# Minibinder design against a Streptomyces GAF domain-containing protein

Target sequence: MPPLTVVAVHHAGSGGGWVHRVCRGCLVRERLIPFTFHPLRHDGTRLPYPEVVPSELVARLSPLGESSVLAAPIGRLLVAVARTKDRTLDADQLHAAHDEARAAVARLREAARQGSGTVRETR

Starting binder: RLNVYMIDEDDEEIIERIKKEEIESKPKVFFLFGGVRVRLYRLKDGRLLLEVTDEDGNEYYYLIEEQ

Folding the sequences together gives this model.
């Protein structure tokens, strides 16, 4: 069975809920942001991303949360900066998008500090 | 599966070689309020290079490769 990616989480008021999962092709075709990359203040519902971000890149990052301490911060950063280019945002939303992008930079830097050390690149 | 590597900022020679020789096309650039900048480069071999410039002007580099 091909792996599925969580793109939304819906909460019932009683503490239950359900999870929306899509295949990789659906993720790309529908331009959906994996749940692990949602901005921290987002409500968990489906979140599309602006066309300026290659959907293939976001889909390539979707399995990374478990494999590298830097992968999720990078995925969140790429999504956040792409949202600063979303032409449908009003001024308040644009300011919030820039704040989220700067926060994502700070979180990436913090993760990199805690995981200090560079893996030697073979050239 | 993707691997992510941070390039040590003391390895300026490696960074300059990659920028000079390995970049396939112009980067996608995102300017943020406060003077923060994010650049995403596509490399000729399919890897991605992420460059982050903080408010103080320090540059940090991350290499993203697919297995």
């Amino acid at each position: 069975m091909p792996p599925l990616t969580v793109v939304a989480v819906h909460h019932a008021g009683s503490g239950g809920g359900w999870v929306h999962r899509v295949c990789r092709g659906c993720l790309v075709r529908e331009r959906l942001i994996p749940f692990t990359f949602h901005p921290l203040r987002h409500d968990g519902t489906r979140l599309p991303y602006p066309e300026v971000v290659p959907s293939e890149l976001v889909a390539r990052l979707s399995p990374l949360g478990e494999s590298s301490v830097l992968a999720a911060p990078i995925g969140r950063l790429l999504v956040a900066v792409a949202r600063t280019k979303d032409r449908t945002l009003d001024a308040d939303q644009l300011h919030a998008a820039h704040d989220e992008a700067r926060a994502a930079v700070a979180r990436l830097r913090e993760a990199a500090r805690q995981g200090s050390g560079t893996v030697r690149e073979t050239r | 599966r993707l691997n992510v590597y941070m390039i040590d900022e003391d390895d300026e020679e490696i960074i300059e070689r990659i920028k000079k020789e390995e970049i396939e096309s112009k980067p996608k650039v995102f300017f943020l309020f406060g003077g923060v900048r994010v650049r995403l480069y596509r490399l000729k071999d399919g890897r991605l290079l992420l460059e982050v410039t903080d408010e103080d002007g320090n540059e940090y580099y991350y290499l993203i490769e697919e297995q």

All structures and effects on binding described here are computed predictions, not measurements.

## The sheet and its edges

Candidate 1, p.Phe33Tyr/p.Tyr62Phe, is predicted to bind more tightly than the starting design. Tyr33, on strand 2, keeps the packing on target His95 and His98 and the backbone hydrogen bond to His98, but loses that to Arg102. Phe62, on strand 5, still meets target Leu70, Ile74 and Leu108, a nonpolar patch that may suit a ring without a hydroxyl. The pose shifts, adding contacts with target Phe37, Ala112 and Glu121. Neither mutation can be credited alone, and both enter the running best.

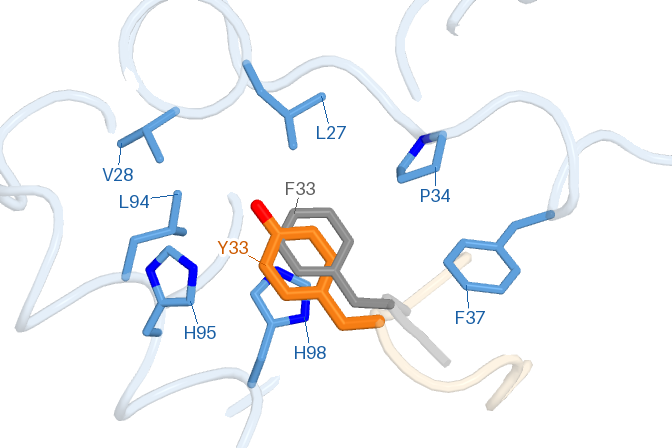
p.Phe33Tyr near target His95 and His98, with the old binder overlaid on the new pose (old side chain gray, new orange, target residues blue). These views use one predicted model apiece and draw its polar contacts as dashes; the discussion ignores those that don't recur across predictions.

With p.Met6Phe/p.Leu48Ile, candidate 2 should form a complex about as stable as the running best's. On strand 1, Phe6 keeps methionine's contact with target Ala112 but loses Thr118 and the backbone bonds to Gly117 and Val119. On strand 4, Ile48 leaves target Leu57. These losses carry no evident cost, and the running best stands.

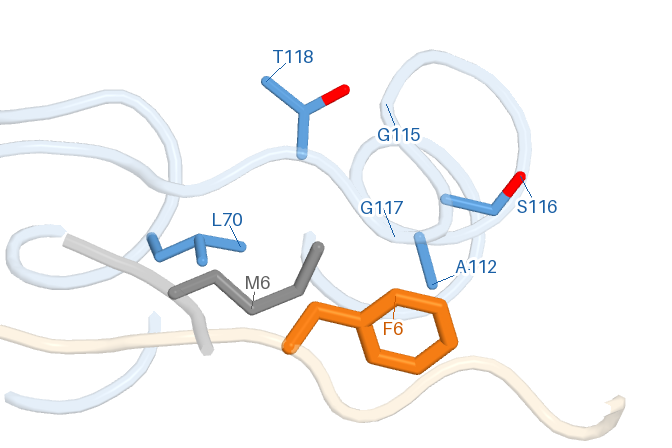
p.Met6Phe beside target Ala112, Gly117 and Thr118.

Candidate 3, p.Tyr5Glu/p.Glu66Asp, is a weaker binder in the prediction. Binder Tyr5 rests on target Val119, whereas glutamate finds no steady partner, and the pose shifts. Asp66, on strand 5, preserves the salt bridge to target Arg60, so the lost aromatic packing is the likelier cause.

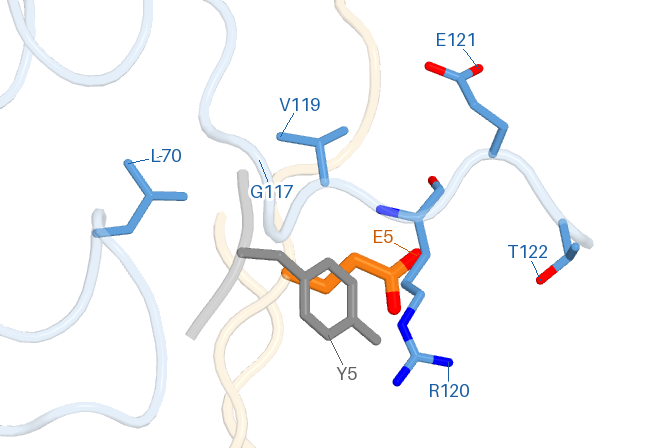
p.Tyr5Glu near target Val119 and Glu121.

For candidate 4, p.Tyr5Glu/p.Met6Phe, computed affinity falls. The binder again loses its packing on target Val119, and Phe6 touches Ala112 and Ser116 without the earlier backbone bonds. Both candidates carrying Glu5 shift and do worse, which suggests that a charge poorly replaces this ring.

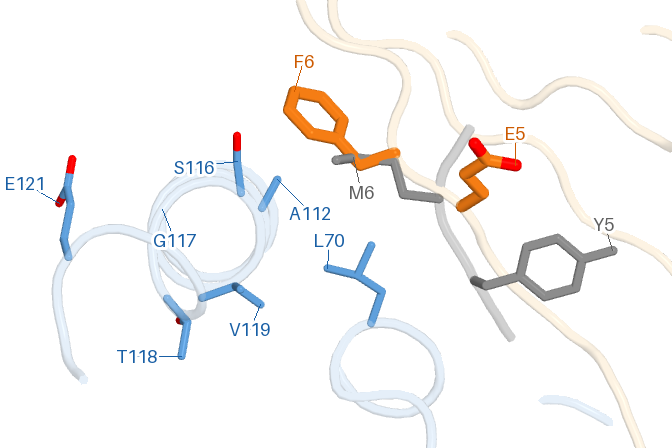
p.Tyr5Glu/p.Met6Phe with target Ala112, Ser116 and Val119.

With p.Arg17Asn/p.Tyr33Ser, candidate 5 is modelled to hold the target far less firmly. Arg17, in the binder's helix, only grazes target Arg123, and asparagine makes no lasting contact. Ser33 gives up the packing on target His95 and His98 and the backbone bond, merely brushing Arg102. The histidines probably need a broad ring against them.

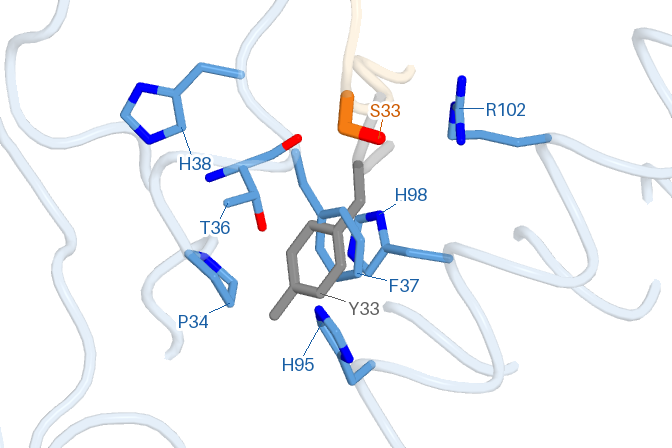
p.Tyr33Ser near target His95, His98 and Arg102.

## The hydrophobic face

Candidate 6, p.Val4Ile/p.Glu24Lys, is expected to improve binding. Val4, on strand 1, lies against target Leu70 and Ala71, and isoleucine's extra carbon also reaches Leu61. Binder loop position 24 has no steady target contact with either charge. Fuller nonpolar packing plausibly explains the gain, although a few contacts lapse elsewhere and the mutations are not separated. Both join the running best.

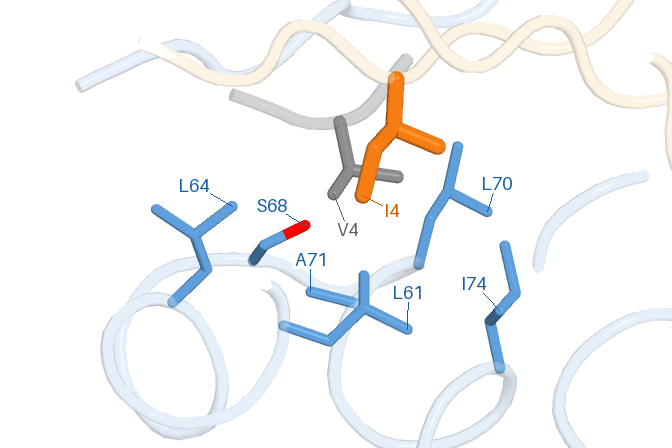
p.Val4Ile among target Leu61, Leu70 and Ala71.

Candidate 7, p.Arg1Trp/p.Leu32Val, is predicted to bind less tightly than this running best. Trp1 just grazes target Arg60, where the original arginine has no steady contact. Leu32, on strand 2, spans target Val81, Thr84 and His98, and the shorter valine loses them. Binder Phe31 takes over those partners, but Tyr33 loses its backbone bond, suggesting that leucine's reach helps seat the strand.

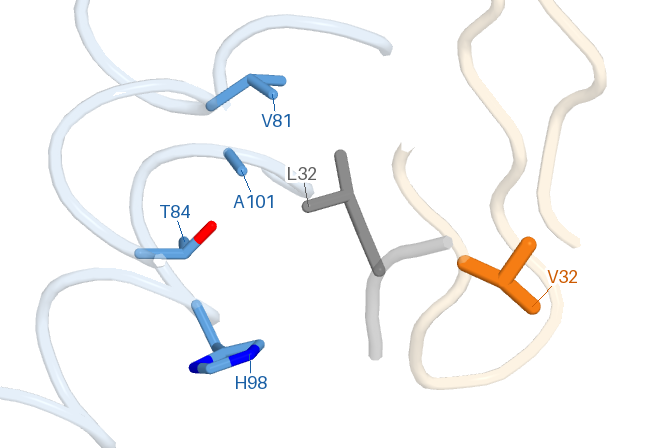
p.Leu32Val facing target Val81, Thr84 and His98.

With p.Ile4Thr/p.Phe62Leu, the modelled complex of candidate 8 is much less stable, and no reliable pose emerges. In the running best, binder Ile4 and Phe62 share target Leu70 and cover its nonpolar neighbours. Adding a hydroxyl at one position and removing the ring at the other probably undermines the same patch.

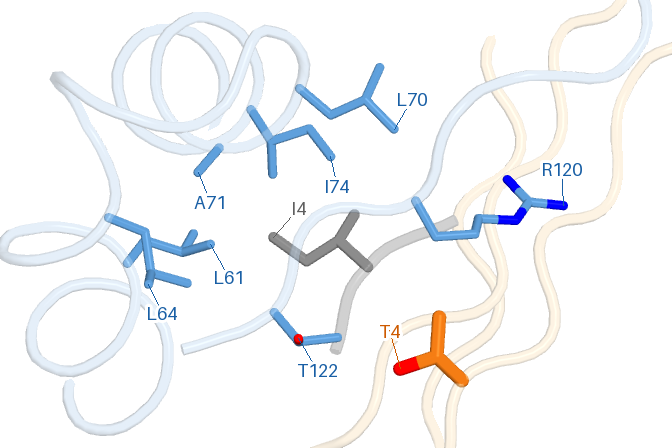
p.Ile4Thr overlaid on the earlier pose, near target Leu61, Leu70 and Ala71.

Candidate 9, p.Leu2Arg/p.Ile4Arg, comes out far weaker in the prediction and cannot be placed with confidence. Leu2, on strand 1, normally lies against target Arg60, Leu61 and Leu64, with Ile4 continuing the nonpolar surface. Arginines would likely bury charge among leucines and face repulsion from target Arg60.

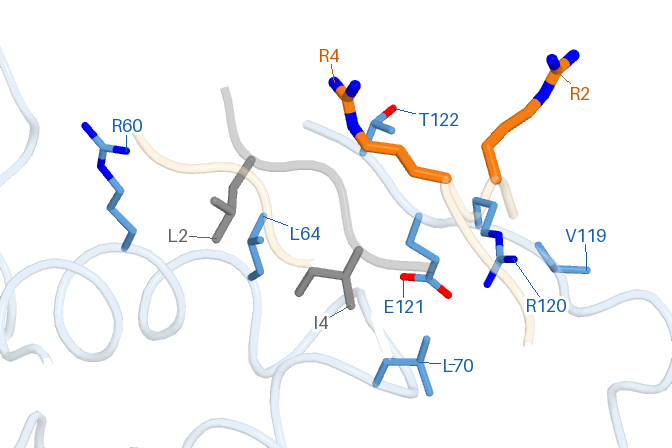
p.Leu2Arg/p.Ile4Arg overlaid on the earlier pose, near target Arg60, Leu64 and Leu70.

For candidate 10, p.Phe30Met/p.Leu50Tyr, predicted affinity drops sharply and the pose is uncertain. Phe30, on strand 2, bridges target Val52, Val53 and Val81, while Leu50, on strand 4, meets target Ile74. Flexible methionine may fill the first site poorly, or bulky tyrosine may crowd the second.

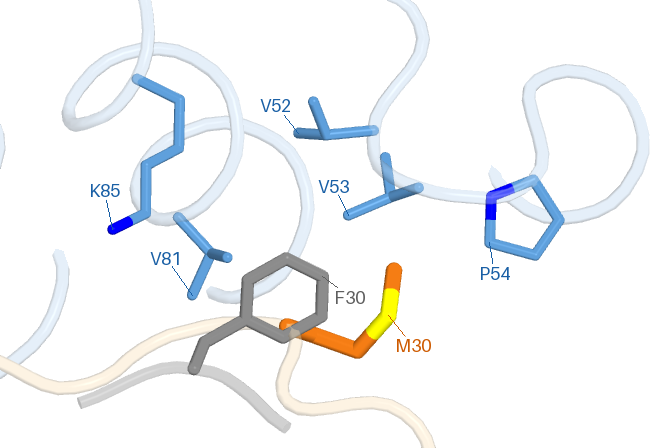
p.Phe30Met overlaid on the earlier pose, beside target Val52, Val53 and Val81.

With p.Val52Trp/p.Tyr60Gln, candidate 11 has a far looser predicted hold and no dependable pose. Binder Val52, on strand 4, ordinarily sits against target Val105, and Tyr60, on strand 5, covers target Arg109 and Ala112. Tryptophan may be too large for its space, while glutamine lacks a flat face to lay against the arginine.

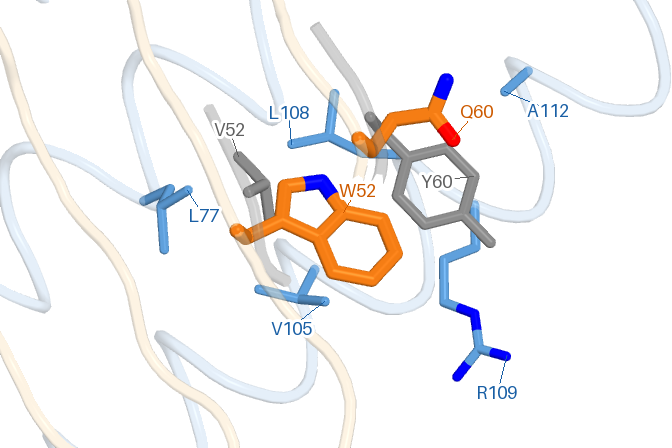
p.Val52Trp/p.Tyr60Gln with target Val105, Arg109 and Ala112.

Candidate 12, p.Leu32Glu/p.Leu40Gln, is expected to weaken binding greatly. Glu32 abandons target Val81, Thr84 and His98. On strand 3, Gln40 only brushes target Pro54 and Leu57, where leucine sits against the proline. As with Val32, binder Phe31 moves in and Tyr33 loses its backbone bond, again suggesting that position 32 needs nonpolar reach.

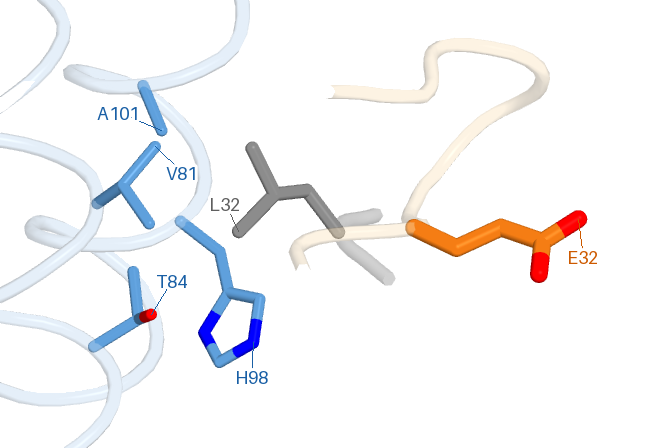
p.Leu32Glu facing target Val81, Thr84 and His98.

Candidate 13, p.Ile4Val/p.Tyr33Phe, restores the starting residues at these positions and is predicted to bind much less tightly. Val4 keeps target Leu70 but loses Leu61 and Ala71. Phe33 retains its histidine contacts and adds target Pro34 and Phe37. Thinner packing on strand 1 may contribute, but the contacts do not explain so large a drop.

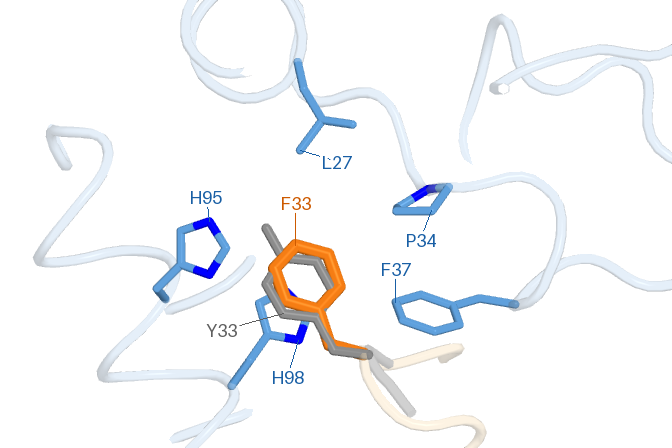
p.Tyr33Phe near target Phe37, His95 and His98, with the old binder overlaid on the new pose.

## The rim and neighbouring sites

With p.Phe30Trp/p.Glu66Lys, candidate 14 should form a far less stable complex. Trp30 keeps target Val81 but loses Val52 and Val53. Lys66 forfeits the salt bridge to target Arg60, whose charge it now shares. The pose shifts, and binder Leu2 and Ile4 both leave target Leu61. Ring size, charge reversal or both could be responsible.

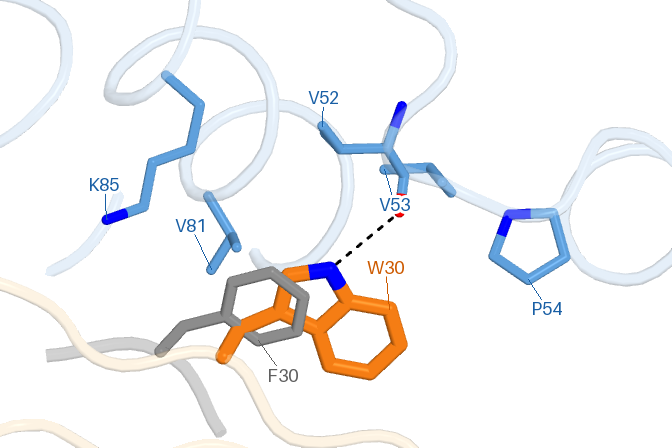
p.Phe30Trp beside target Val52, Val53 and Val81.

Candidate 15, p.Arg1Asn/p.Val52Lys, is a much weaker binder by computation, with no trustworthy pose. Binder Arg1 has no steady contact to lose, so suspicion falls on lysine, which would bring a long, charged side chain against target Val105. Together with the tryptophan result, this suggests that binder position 52 should be compact and nonpolar.

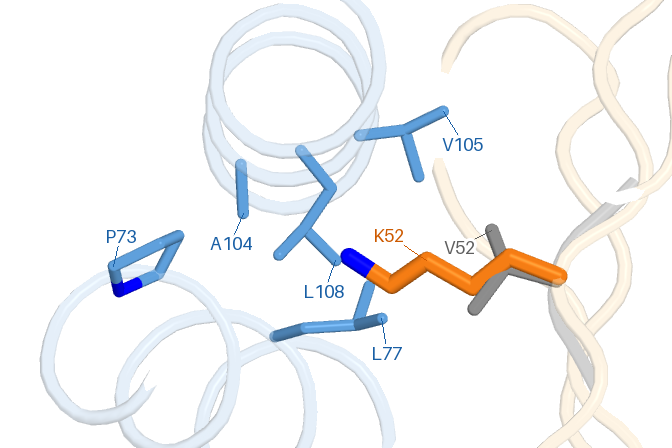
p.Val52Lys overlaid on the earlier pose, near target Leu77, Val105 and Leu108.

For candidate 16, p.Met6Phe/p.Asn58Glu, predicted affinity falls steeply. Phe6 keeps target Ala112 but loses Thr118, and Glu58, on strand 5, loses asparagine's faint contact with target Arg109. The pose shifts, pulling binder Ile4, Phe30 and Leu32 off some of their partners. Since Phe6 is tolerated in candidate 2, it cannot simply be blamed, and the cause is unclear.

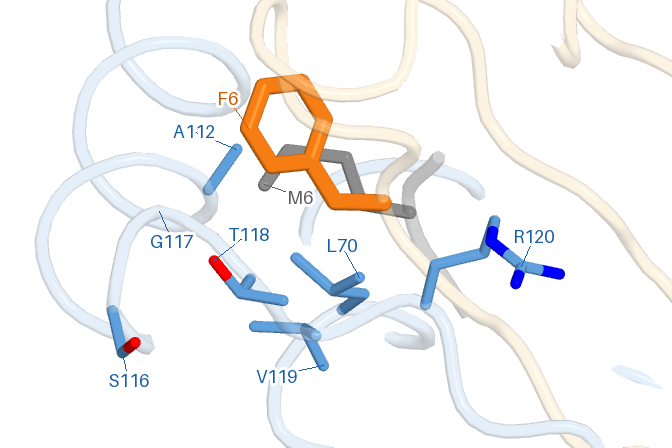
p.Met6Phe near target Ala112 and Thr118.

With p.Leu48Ile/p.Glu66Asp, candidate 17 is modelled to hold the target more firmly. Ile48 only skims target Leu57, against which leucine packs. The shorter Asp66 stops packing on target Arg60 but keeps the salt bridge, and binder Leu40 gains target Leu78. A subtle reseating may help, though the contacts explain the gain only weakly. Both mutations are kept.

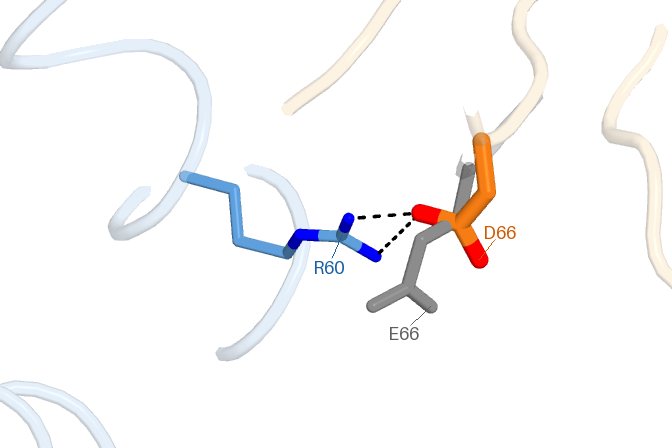
p.Glu66Asp beside target Arg60.

## What the target asks of a binder

Candidate 17 is the best design overall, with a confidently modelled interface and far better predicted binding than the start. It carries p.Val4Ile/p.Glu24Lys/p.Phe33Tyr/p.Leu48Ile/p.Tyr62Phe/p.Glu66Asp.

Final binder: RLNIYMIDEDDEEIIERIKKEEIKSKPKVFFLYGGVRVRLYRLKDGRILLEVTDEDGNEYYFLIEDQ

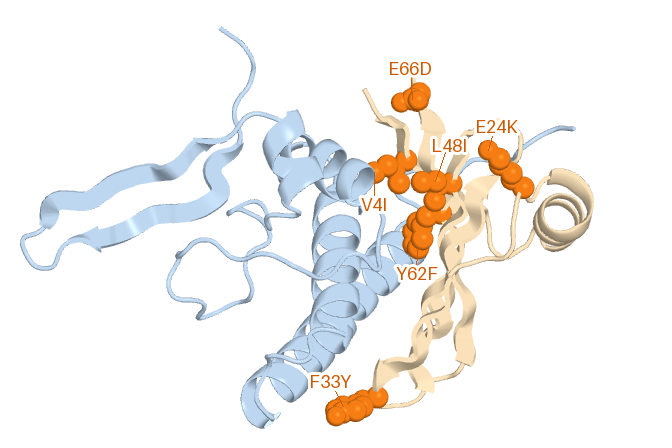
The final complex, with the target pale blue, the binder pale orange and side chains that differ from the start as orange spheres.

The predictions favor a closely fitted nonpolar sheet against the target's helices, although paired mutations leave each individual preference an inference. Binder Leu2, Ile4, Leu50 and Phe62 cover the patch around target Leu61, Leu64, Leu70, Ile74 and Leu108. Binder Phe30, Leu32 and Val38 gather around target Val81, Leu40 meets target Pro54 and Leu78, and compact Val52 fits against target Val105. Aromatic rings are favored at binder positions 5, 33 and 60, with Tyr33 against target His95 and His98, and Tyr60 against Arg109 and Ala112.

At the rim, the predictions favor acidic partners for the target's arginines. Binder Asp66 pairs with Arg60, and Asp54, Glu55 and Asp56, which no candidate varies, form salt bridges with Arg102 or Arg109. The changes to avoid are polar or charged side chains on the nonpolar face, tryptophan at binder positions 30 or 52, small residues at 32 or 33, and positive charge opposite target Arg60.